Student: The target is dihydrodipicolinate reductase from Sulfitobacter.

Target sequence: MMRVGMMILLVLPAFQATADGVQWTALDGPAIASALTDTIIDYEDKWQDFRASGRTLYFSGHESWGYWEVRQDRYCSMWPPSDLWTCYDIQQSGKRLRFIDNSGDMTEGVFRVTN

Starting nanobody: QVQLVESGGGLVQPGGSLRLSCVASGFTSSTFYTIYSGWFRQAPGKEREGLSRINILIDIPTSYSDSVKGRFTISRDNAKNTVYLQMNSLKPEDTAVYYCARLVYSSATGKIYFYWGQGTQVTVSS

Structure prediction before any mutation:
């Protein structure tokens, strides 16, 4: 791990362009795969289990099973009976994730704490 | 050719220690990204049991199954492309074939793949 204590940002000191101090990092394909594989993500009163097999379970009061892949630095999923794949950009801040669709709409989740 | 090779198994008395090694080779494709490495075991007549894993690309703590927590330690030497399992305070119940595994993301296919070693026998008996 490389740590840099330099003040290179002095030329552009005012803004990292993050609203109210929260910094979100865009995940590339390998980072998305690492973040999601064999994890559960909680969304308010719903959750989603991402399995290494490429299956995913979305629970919203009932179970919905789909498929997921990581394509070209995006998370993609397909939910039968539809065979269409929908892809999302992923951003991370600590334990929080953002799923961003093509319209810019965001769904936020958090990594589930497991014991 | 992707390959995982375990070594360091053998016969040991209860209370003894062993150190297993897993050397990886052939994971050199620019589209392969190891996302974690781990150790598993399988005793006769039982299902394969996950023991421990090290996550590679994000900051998630190393995890251990309850059956080995406090006695086994996973570690990694990136320069040697090797993952280790230090096993202390061994019990007869630890007798099994031990396997190392890698979970790999392929950017070429968008999918996750599991790769296994051939296994190394560990026998704990008095």
């Amino acid at each position: 791990m490389m740590r840099v204590g330099m003040m290179i940002l002095l030329v552009l000191p005012a803004f990292q362009a993050t609203a109210d101090g929260v910094q979100w990092t865009a995940l590339d394909g390998p980072a998305i795969a690492s973040a999601l594989t064999d994890t559960i993500i909680d969304y308010e009163d719903k959750w989603q289990d991402f399995r290494a097999s490429g299956r995913t379970l979305y629970f919203s009061g009932h179970e919905s099973w789909g498929y997921w892949e990581v394509r070209q630095d995006r998370y993609c999923s397909m939910w039968p009976p539809s065979d269409l794949w929908t892809c999302y950009d992923i951003q991370q801040s600590g334990k929080r994730l953002r799923f961003i669709d093509n319209s810019g709409d965001m769904t936020e989740g958090v990594f589930r704490v497991t014991n | 050719q992707v390959q995982l090779v375990e070594s360091g198994g053998g016969l040991v008395q209860p209370g003894g220690s062993l150190r297993l090694s897993c050397v990886a080779s052939g994971f050199t494709s620019s589209t392969f990204y190891t996302i974690y490495s781990g150790w598993f075991r399988q005793a006769p007549g039982k299902e394969r049991e996950g023991l421990s894993r090290i996550n590679i690309l994000i900051d998630i703590p190393t995890s251990y199954s309850d059956s080995v927590k406090g006695r086994f330690t996973i570690s990694r030497d990136n320069a040697k492309n090797t993952v280790y399992l230090q096993m202390n305070s061994l019990k007869p119940e630890d007798t099994a074939v031990y396997y190392c595994a890698r979970l790999v993301y392929s950017s070429a296919t968008g999918k996750i793949y599991f790769y296994w070693g051939q296994g190394t026998q560990v026998t704990v008996s008095s």

Tutor: All structures and binding outcomes here are computed, not measured.

Student: How does the binder change Thr109Tyr rate?

Tutor: Harmful to predicted binding. Thr109, in CDR3, only grazes target Glu69, and tyrosine finds no lasting partner. The binder shifts, making new contacts but losing Arg53's salt bridge to target Asp38 and Tyr105's hydrogen bond to the backbone of target Val70.

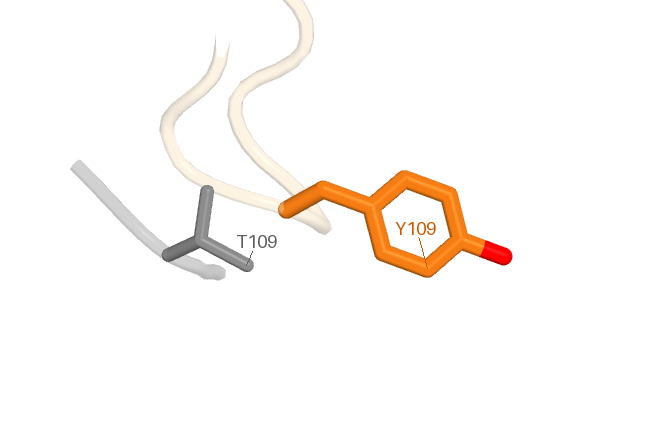
Thr109Tyr, with the old side chain gray and the new orange; target residues, blue in other close-ups, are too distant to appear. Throughout, dashed lines are the polar contacts of just the one model drawn; some don't hold up in repeat predictions, and the text doesn't count them.

Student: What do Ile60Phe and Gly110Ser do together?

Tutor: Improvement, by prediction. In CDR2, Phe60 rests against target Phe111, an aromatic pairing where isoleucine had no stable contact. Ser110, like glycine, hydrogen-bonds to the target's Val70 backbone, and also touches its Glu69. Either change could be responsible, and both enter the reference, our best design so far.

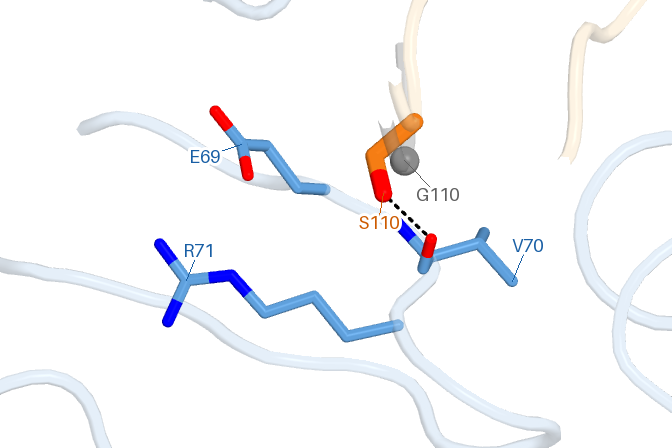
Gly110Ser with target Glu69, Val70 and Arg71.

Student: Briefly, what is the expected effect of Leu57Phe?

Tutor: It is expected to diminish binding. This CDR2 leucine meets target Pro30 and Ser34, whereas phenylalanine keeps only Pro30. A flat ring may fit that helix less well.

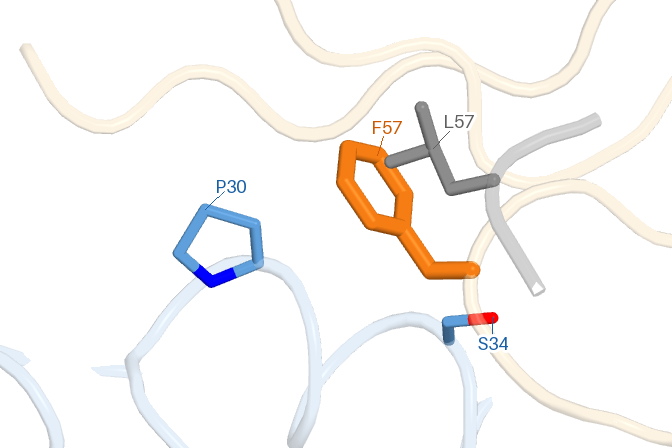
Leu57Phe with target Pro30 and Ser34, the old binder overlaid on the new pose.

Student: Is the variant with Phe60Tyr and Tyr105Leu predicted to bind more strongly?

Tutor: No, it is predicted to bind far more weakly, and it cannot be placed reliably. Binder Tyr105 lay against target Pro30, Ala33 and Val70 and hydrogen-bonded to Val70's backbone. Leucine has neither ring nor hydroxyl, a plausible cause, though the hydroxyl added at position 60, previously beside target Phe111, could also matter.

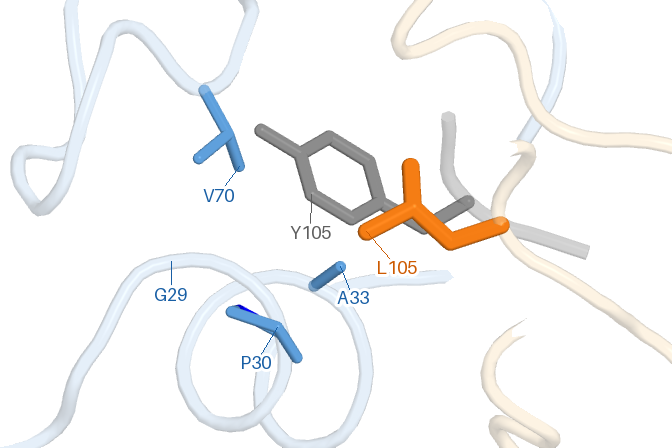
Tyr105Leu with target Gly29, Pro30, Ala33 and Val70.

Student: Is Tyr33Ala expected to enhance or reduce affinity?

Tutor: It is expected to reduce it sharply. Both side chains at this CDR1 position touch target Pro30, but a methyl group probably covers proline much less well than an aromatic ring. Binder Asn55 also loses its hydrogen bond to the target's Ser34 backbone.

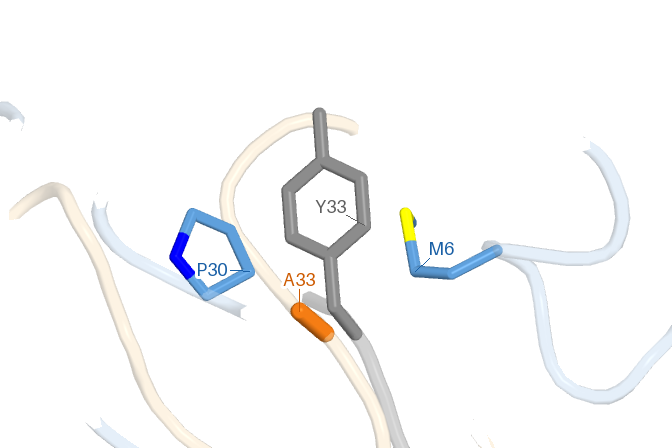
Tyr33Ala with target Met6 and Pro30, the old binder overlaid on the new pose.

Student: How would you rate Ile35Val?

Tutor: Harmful, according to the prediction. Ile35, in CDR1, nestles against target Ala33, Ser34 and Thr37. Valine, one carbon smaller, loses Thr37, suggesting that reach matters here.

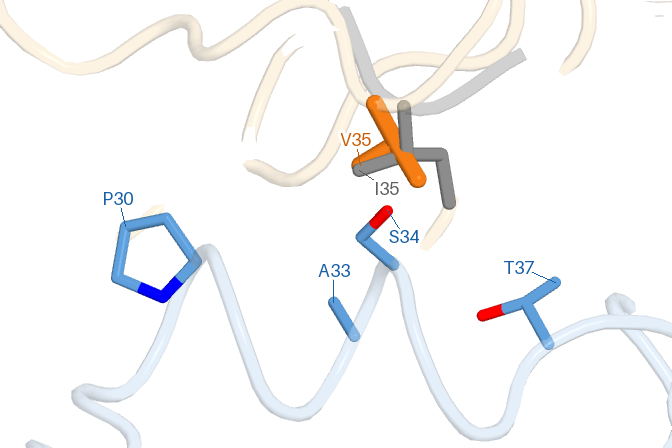
Ile35Val with target Pro30, Ala33, Ser34 and Thr37.

Student: What verdict describes the predicted consequence of Tyr36Lys?

Tutor: Improvement. This CDR1 position keeps its hydrogen bond to the target's Thr37 backbone but stops packing against that residue. Lysine's flexible, charged tip may suit a backbone oxygen better, although no new contact accounts for the gain. Lys36 joins the reference.

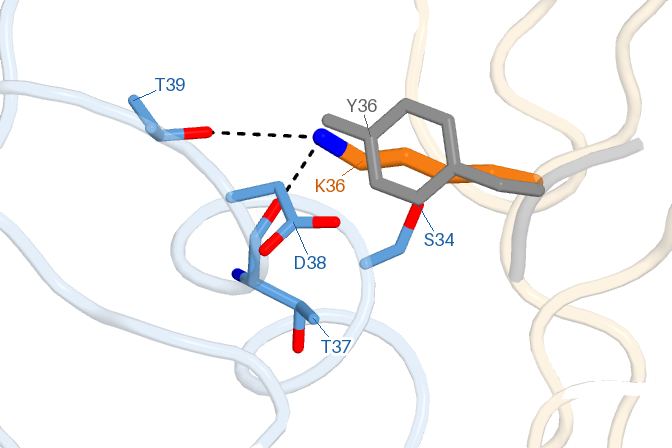
Tyr36Lys with target Ser34, Thr37, Asp38 and Thr39.

Student: In short, what should I expect from Ile35Leu?

Tutor: Greatly diminished binding is expected. Leucine keeps the contacts with target Ala33 and Ser34 but, like valine, loses Thr37. Since it matches isoleucine in size, the position of the branch seems to matter too.

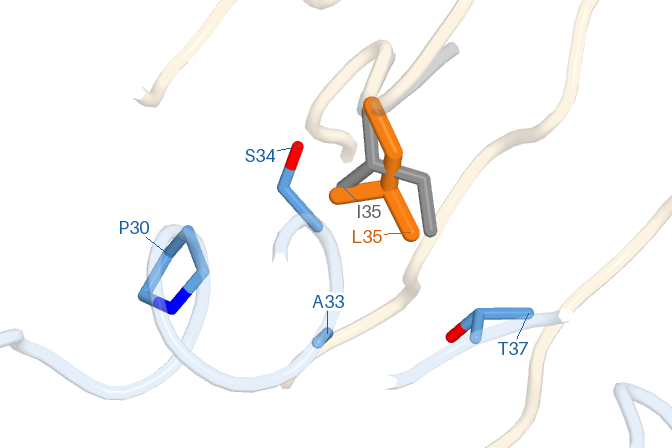
Ile35Leu with target Pro30, Ala33, Ser34 and Thr37.

Student: Are Lys36Tyr and Ser37Met together predicted to strengthen binding?

Tutor: No, predicted binding is much weaker. The restored tyrosine lacks lysine's hydrogen bond to target Thr37, and neither serine nor methionine at binder position 37 engages the target consistently. Undoing the earlier gain probably contributes, but methionine's share is unknown.

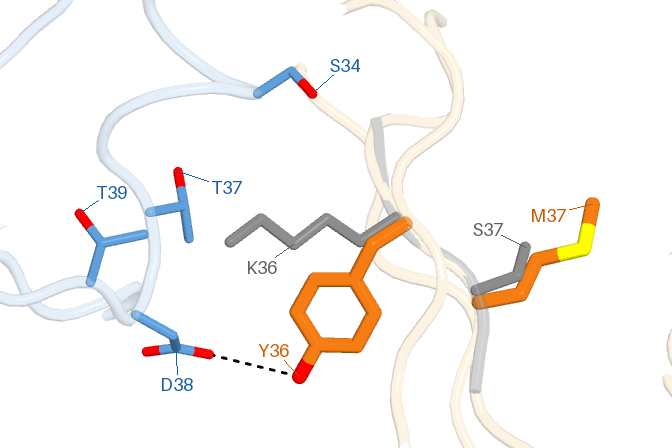
Lys36Tyr and Ser37Met with target Ser34, Thr37, Asp38 and Thr39.

Student: Should Ile35Phe with Asp59Gly raise or lower affinity?

Tutor: They are expected to lower it greatly, leaving no trustworthy arrangement of the complex. Phenylalanine may be too bulky for isoleucine's place against the target helix. Asp59 only brushed target Gln92, but glycine could loosen CDR2, so neither change can be singled out.

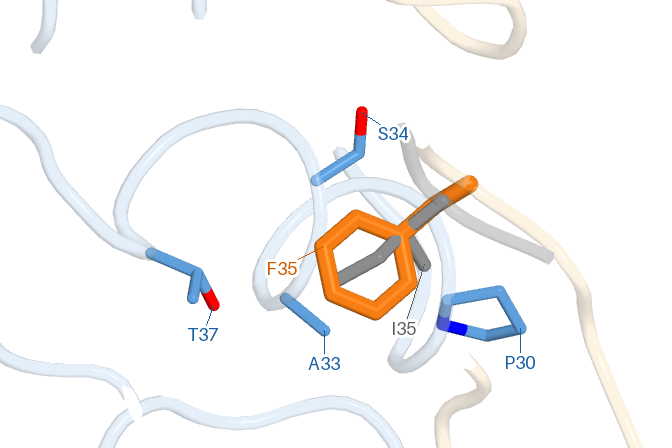
Ile35Phe with target Pro30, Ala33, Ser34 and Thr37.

Student: How do Ile35Val and Tyr105Ala rate as a pair?

Tutor: Very harmful in the prediction, with the binder's placement again uncertain. Valine alone cost less against an earlier reference. That points toward the loss of Tyr105, whose ring and hydroxyl suited the target's nonpolar Pro30, Ala33 and Val70 and the backbone there.

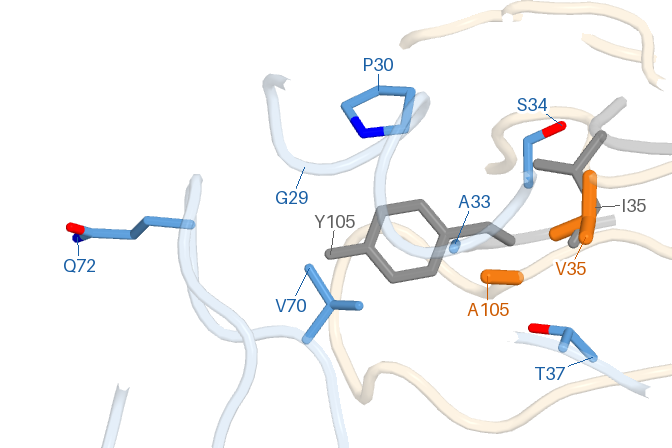
Ile35Val and Tyr105Ala with target residues including Pro30, Ala33, Thr37 and Val70.

Student: What is the predicted effect of Phe60His?

Tutor: None. Histidine lies against target Phe111 as phenylalanine did, so either ring seems to serve. Binder Asp59 gains a backbone hydrogen bond to target Gln92 without clear benefit, and the reference keeps Phe60.

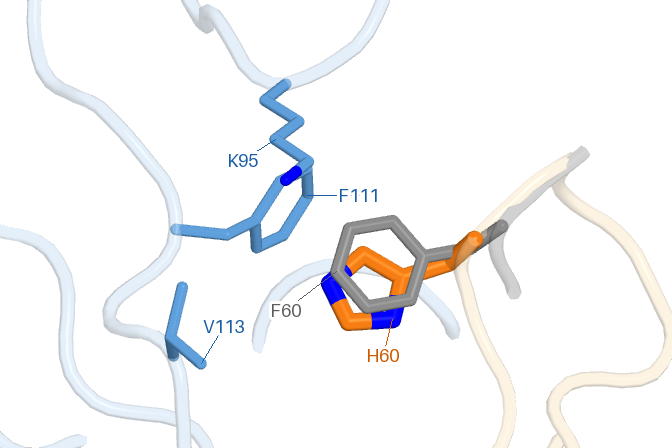
Phe60His with target Lys95, Phe111 and Val113.

Student: What is the short answer on Asn55Thr?

Tutor: It is expected to enhance binding. Both residues at this CDR2 position only skim target Ser34, so the effect looks indirect. Binder Lys36 now hydrogen-bonds to the target's Ser34 backbone and leans on its Thr37. The backbone of binder Ile56 also bonds to Ser34, while binder Ile58 loses contact with it. Threonine's branched side chain may settle the loop, and it enters the reference.

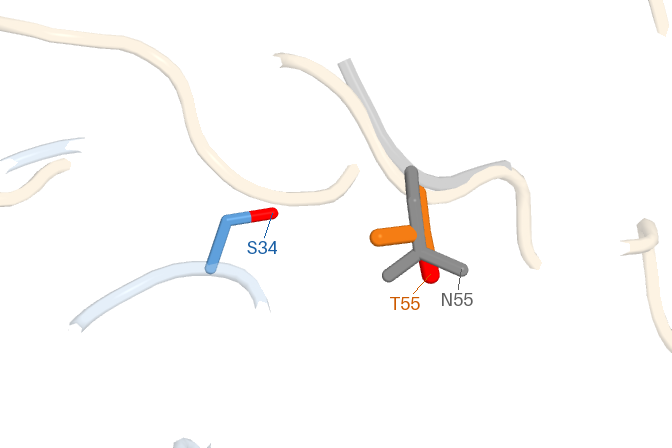
Asn55Thr with target Ser34.

Student: Is the variant with Ile58Met and Pro61Asp predicted to bind more tightly?

Tutor: No, its computed binding is far weaker. Ile58 sat against target Ala31 and Ala35, whereas methionine makes only glancing contacts. The binder moves, and its Arg53 loses a hydrogen bond to the target's Asp38 backbone. Position 61 has no stable partner either way, but removing proline could reshape CDR2, so this step cannot separate the two.

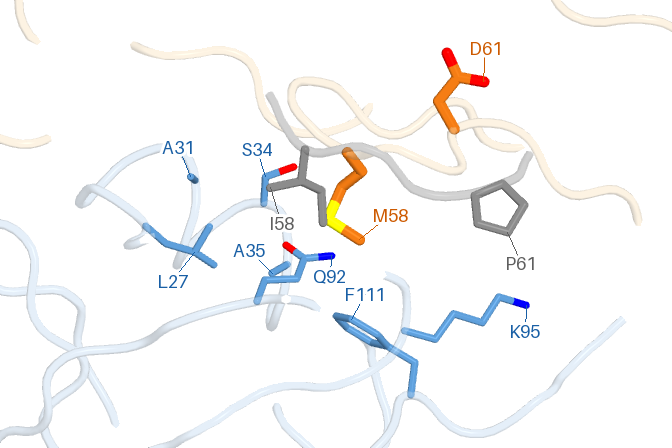
Ile58Met and Pro61Asp with target residues including Ala31, Ser34, Ala35 and Gln92.

Student: Is Phe32Leu expected to be affinity-enhancing or affinity-reducing?

Tutor: Expected to be neither. This CDR1 position holds no persistent target contact with either side chain. The reference keeps Phe32.

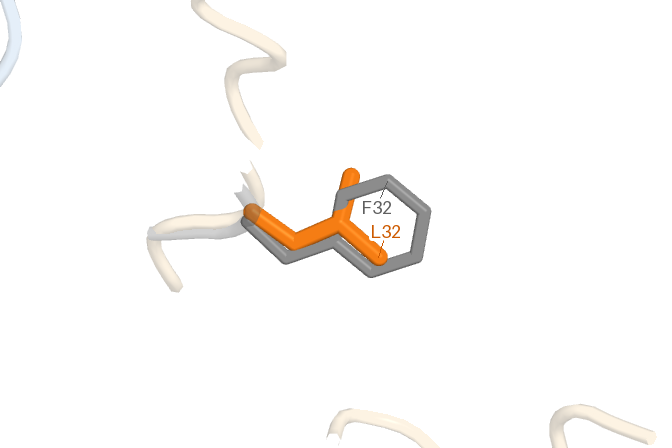
Phe32Leu, with no target residue near enough to draw.

Student: How does Pro61Tyr rate?

Tutor: Harmful to modelled binding. Neither residue holds on to the target, but binder Lys36 loses its hydrogen bond to the target's Ser34 backbone. Proline's rigidity may help indirectly by maintaining CDR2's shape.

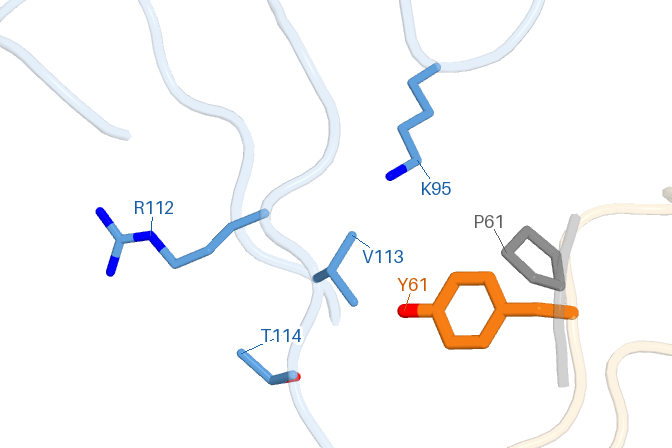
Pro61Tyr with target Lys95, Arg112, Val113 and Thr114.

Student: Which design is best overall?

Tutor: The one carrying Tyr36Lys, Asn55Thr, Ile60Phe and Gly110Ser. It is predicted to bind far better than the starting nanobody, with a confidently modelled interface.

Final sequence: QVQLVESGGGLVQPGGSLRLSCVASGFTSSTFYTIKSGWFRQAPGKEREGLSRITILIDFPTSYSDSVKGRFTISRDNAKNTVYLQMNSLKPEDTAVYYCARLVYSSATSKIYFYWGQGTQVTVSS

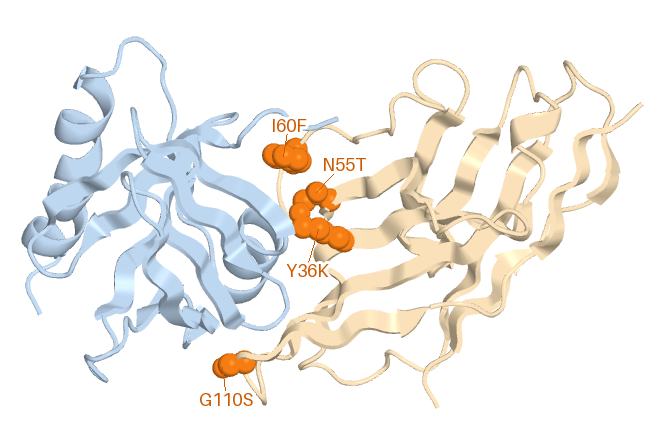
The final complex, with the target pale blue, the binder pale orange and side chains that differ from the start as orange spheres.

Student: So what does this target want from a binder?

Tutor: The predictions favor closely fitted nonpolar side chains along the target's helix from Pro30 to Ala35. On the binder, that means aromatic Tyr33 and Tyr105 and branched Ile35, Leu57 and Ile58, although Tyr105 and Ile58 are only ever changed alongside another residue.

They also favor hydrogen bonds to the target's backbone: from binder Lys36 to Ser34 and Thr37, from binder Arg53 to Asp38, and from binder Tyr105 and Ser110 to Val70. A phenylalanine or histidine ring at binder position 60 suits target Phe111, while binder Thr55 and Pro61 appear to give indirect support.

They argue against trimming the binder's tyrosines at 33 and 105, putting phenylalanine at 57, or disturbing Ile58 and Pro61. Binder position 35 is especially particular, since even valine and leucine, isoleucine's closest relatives, are predicted to weaken binding.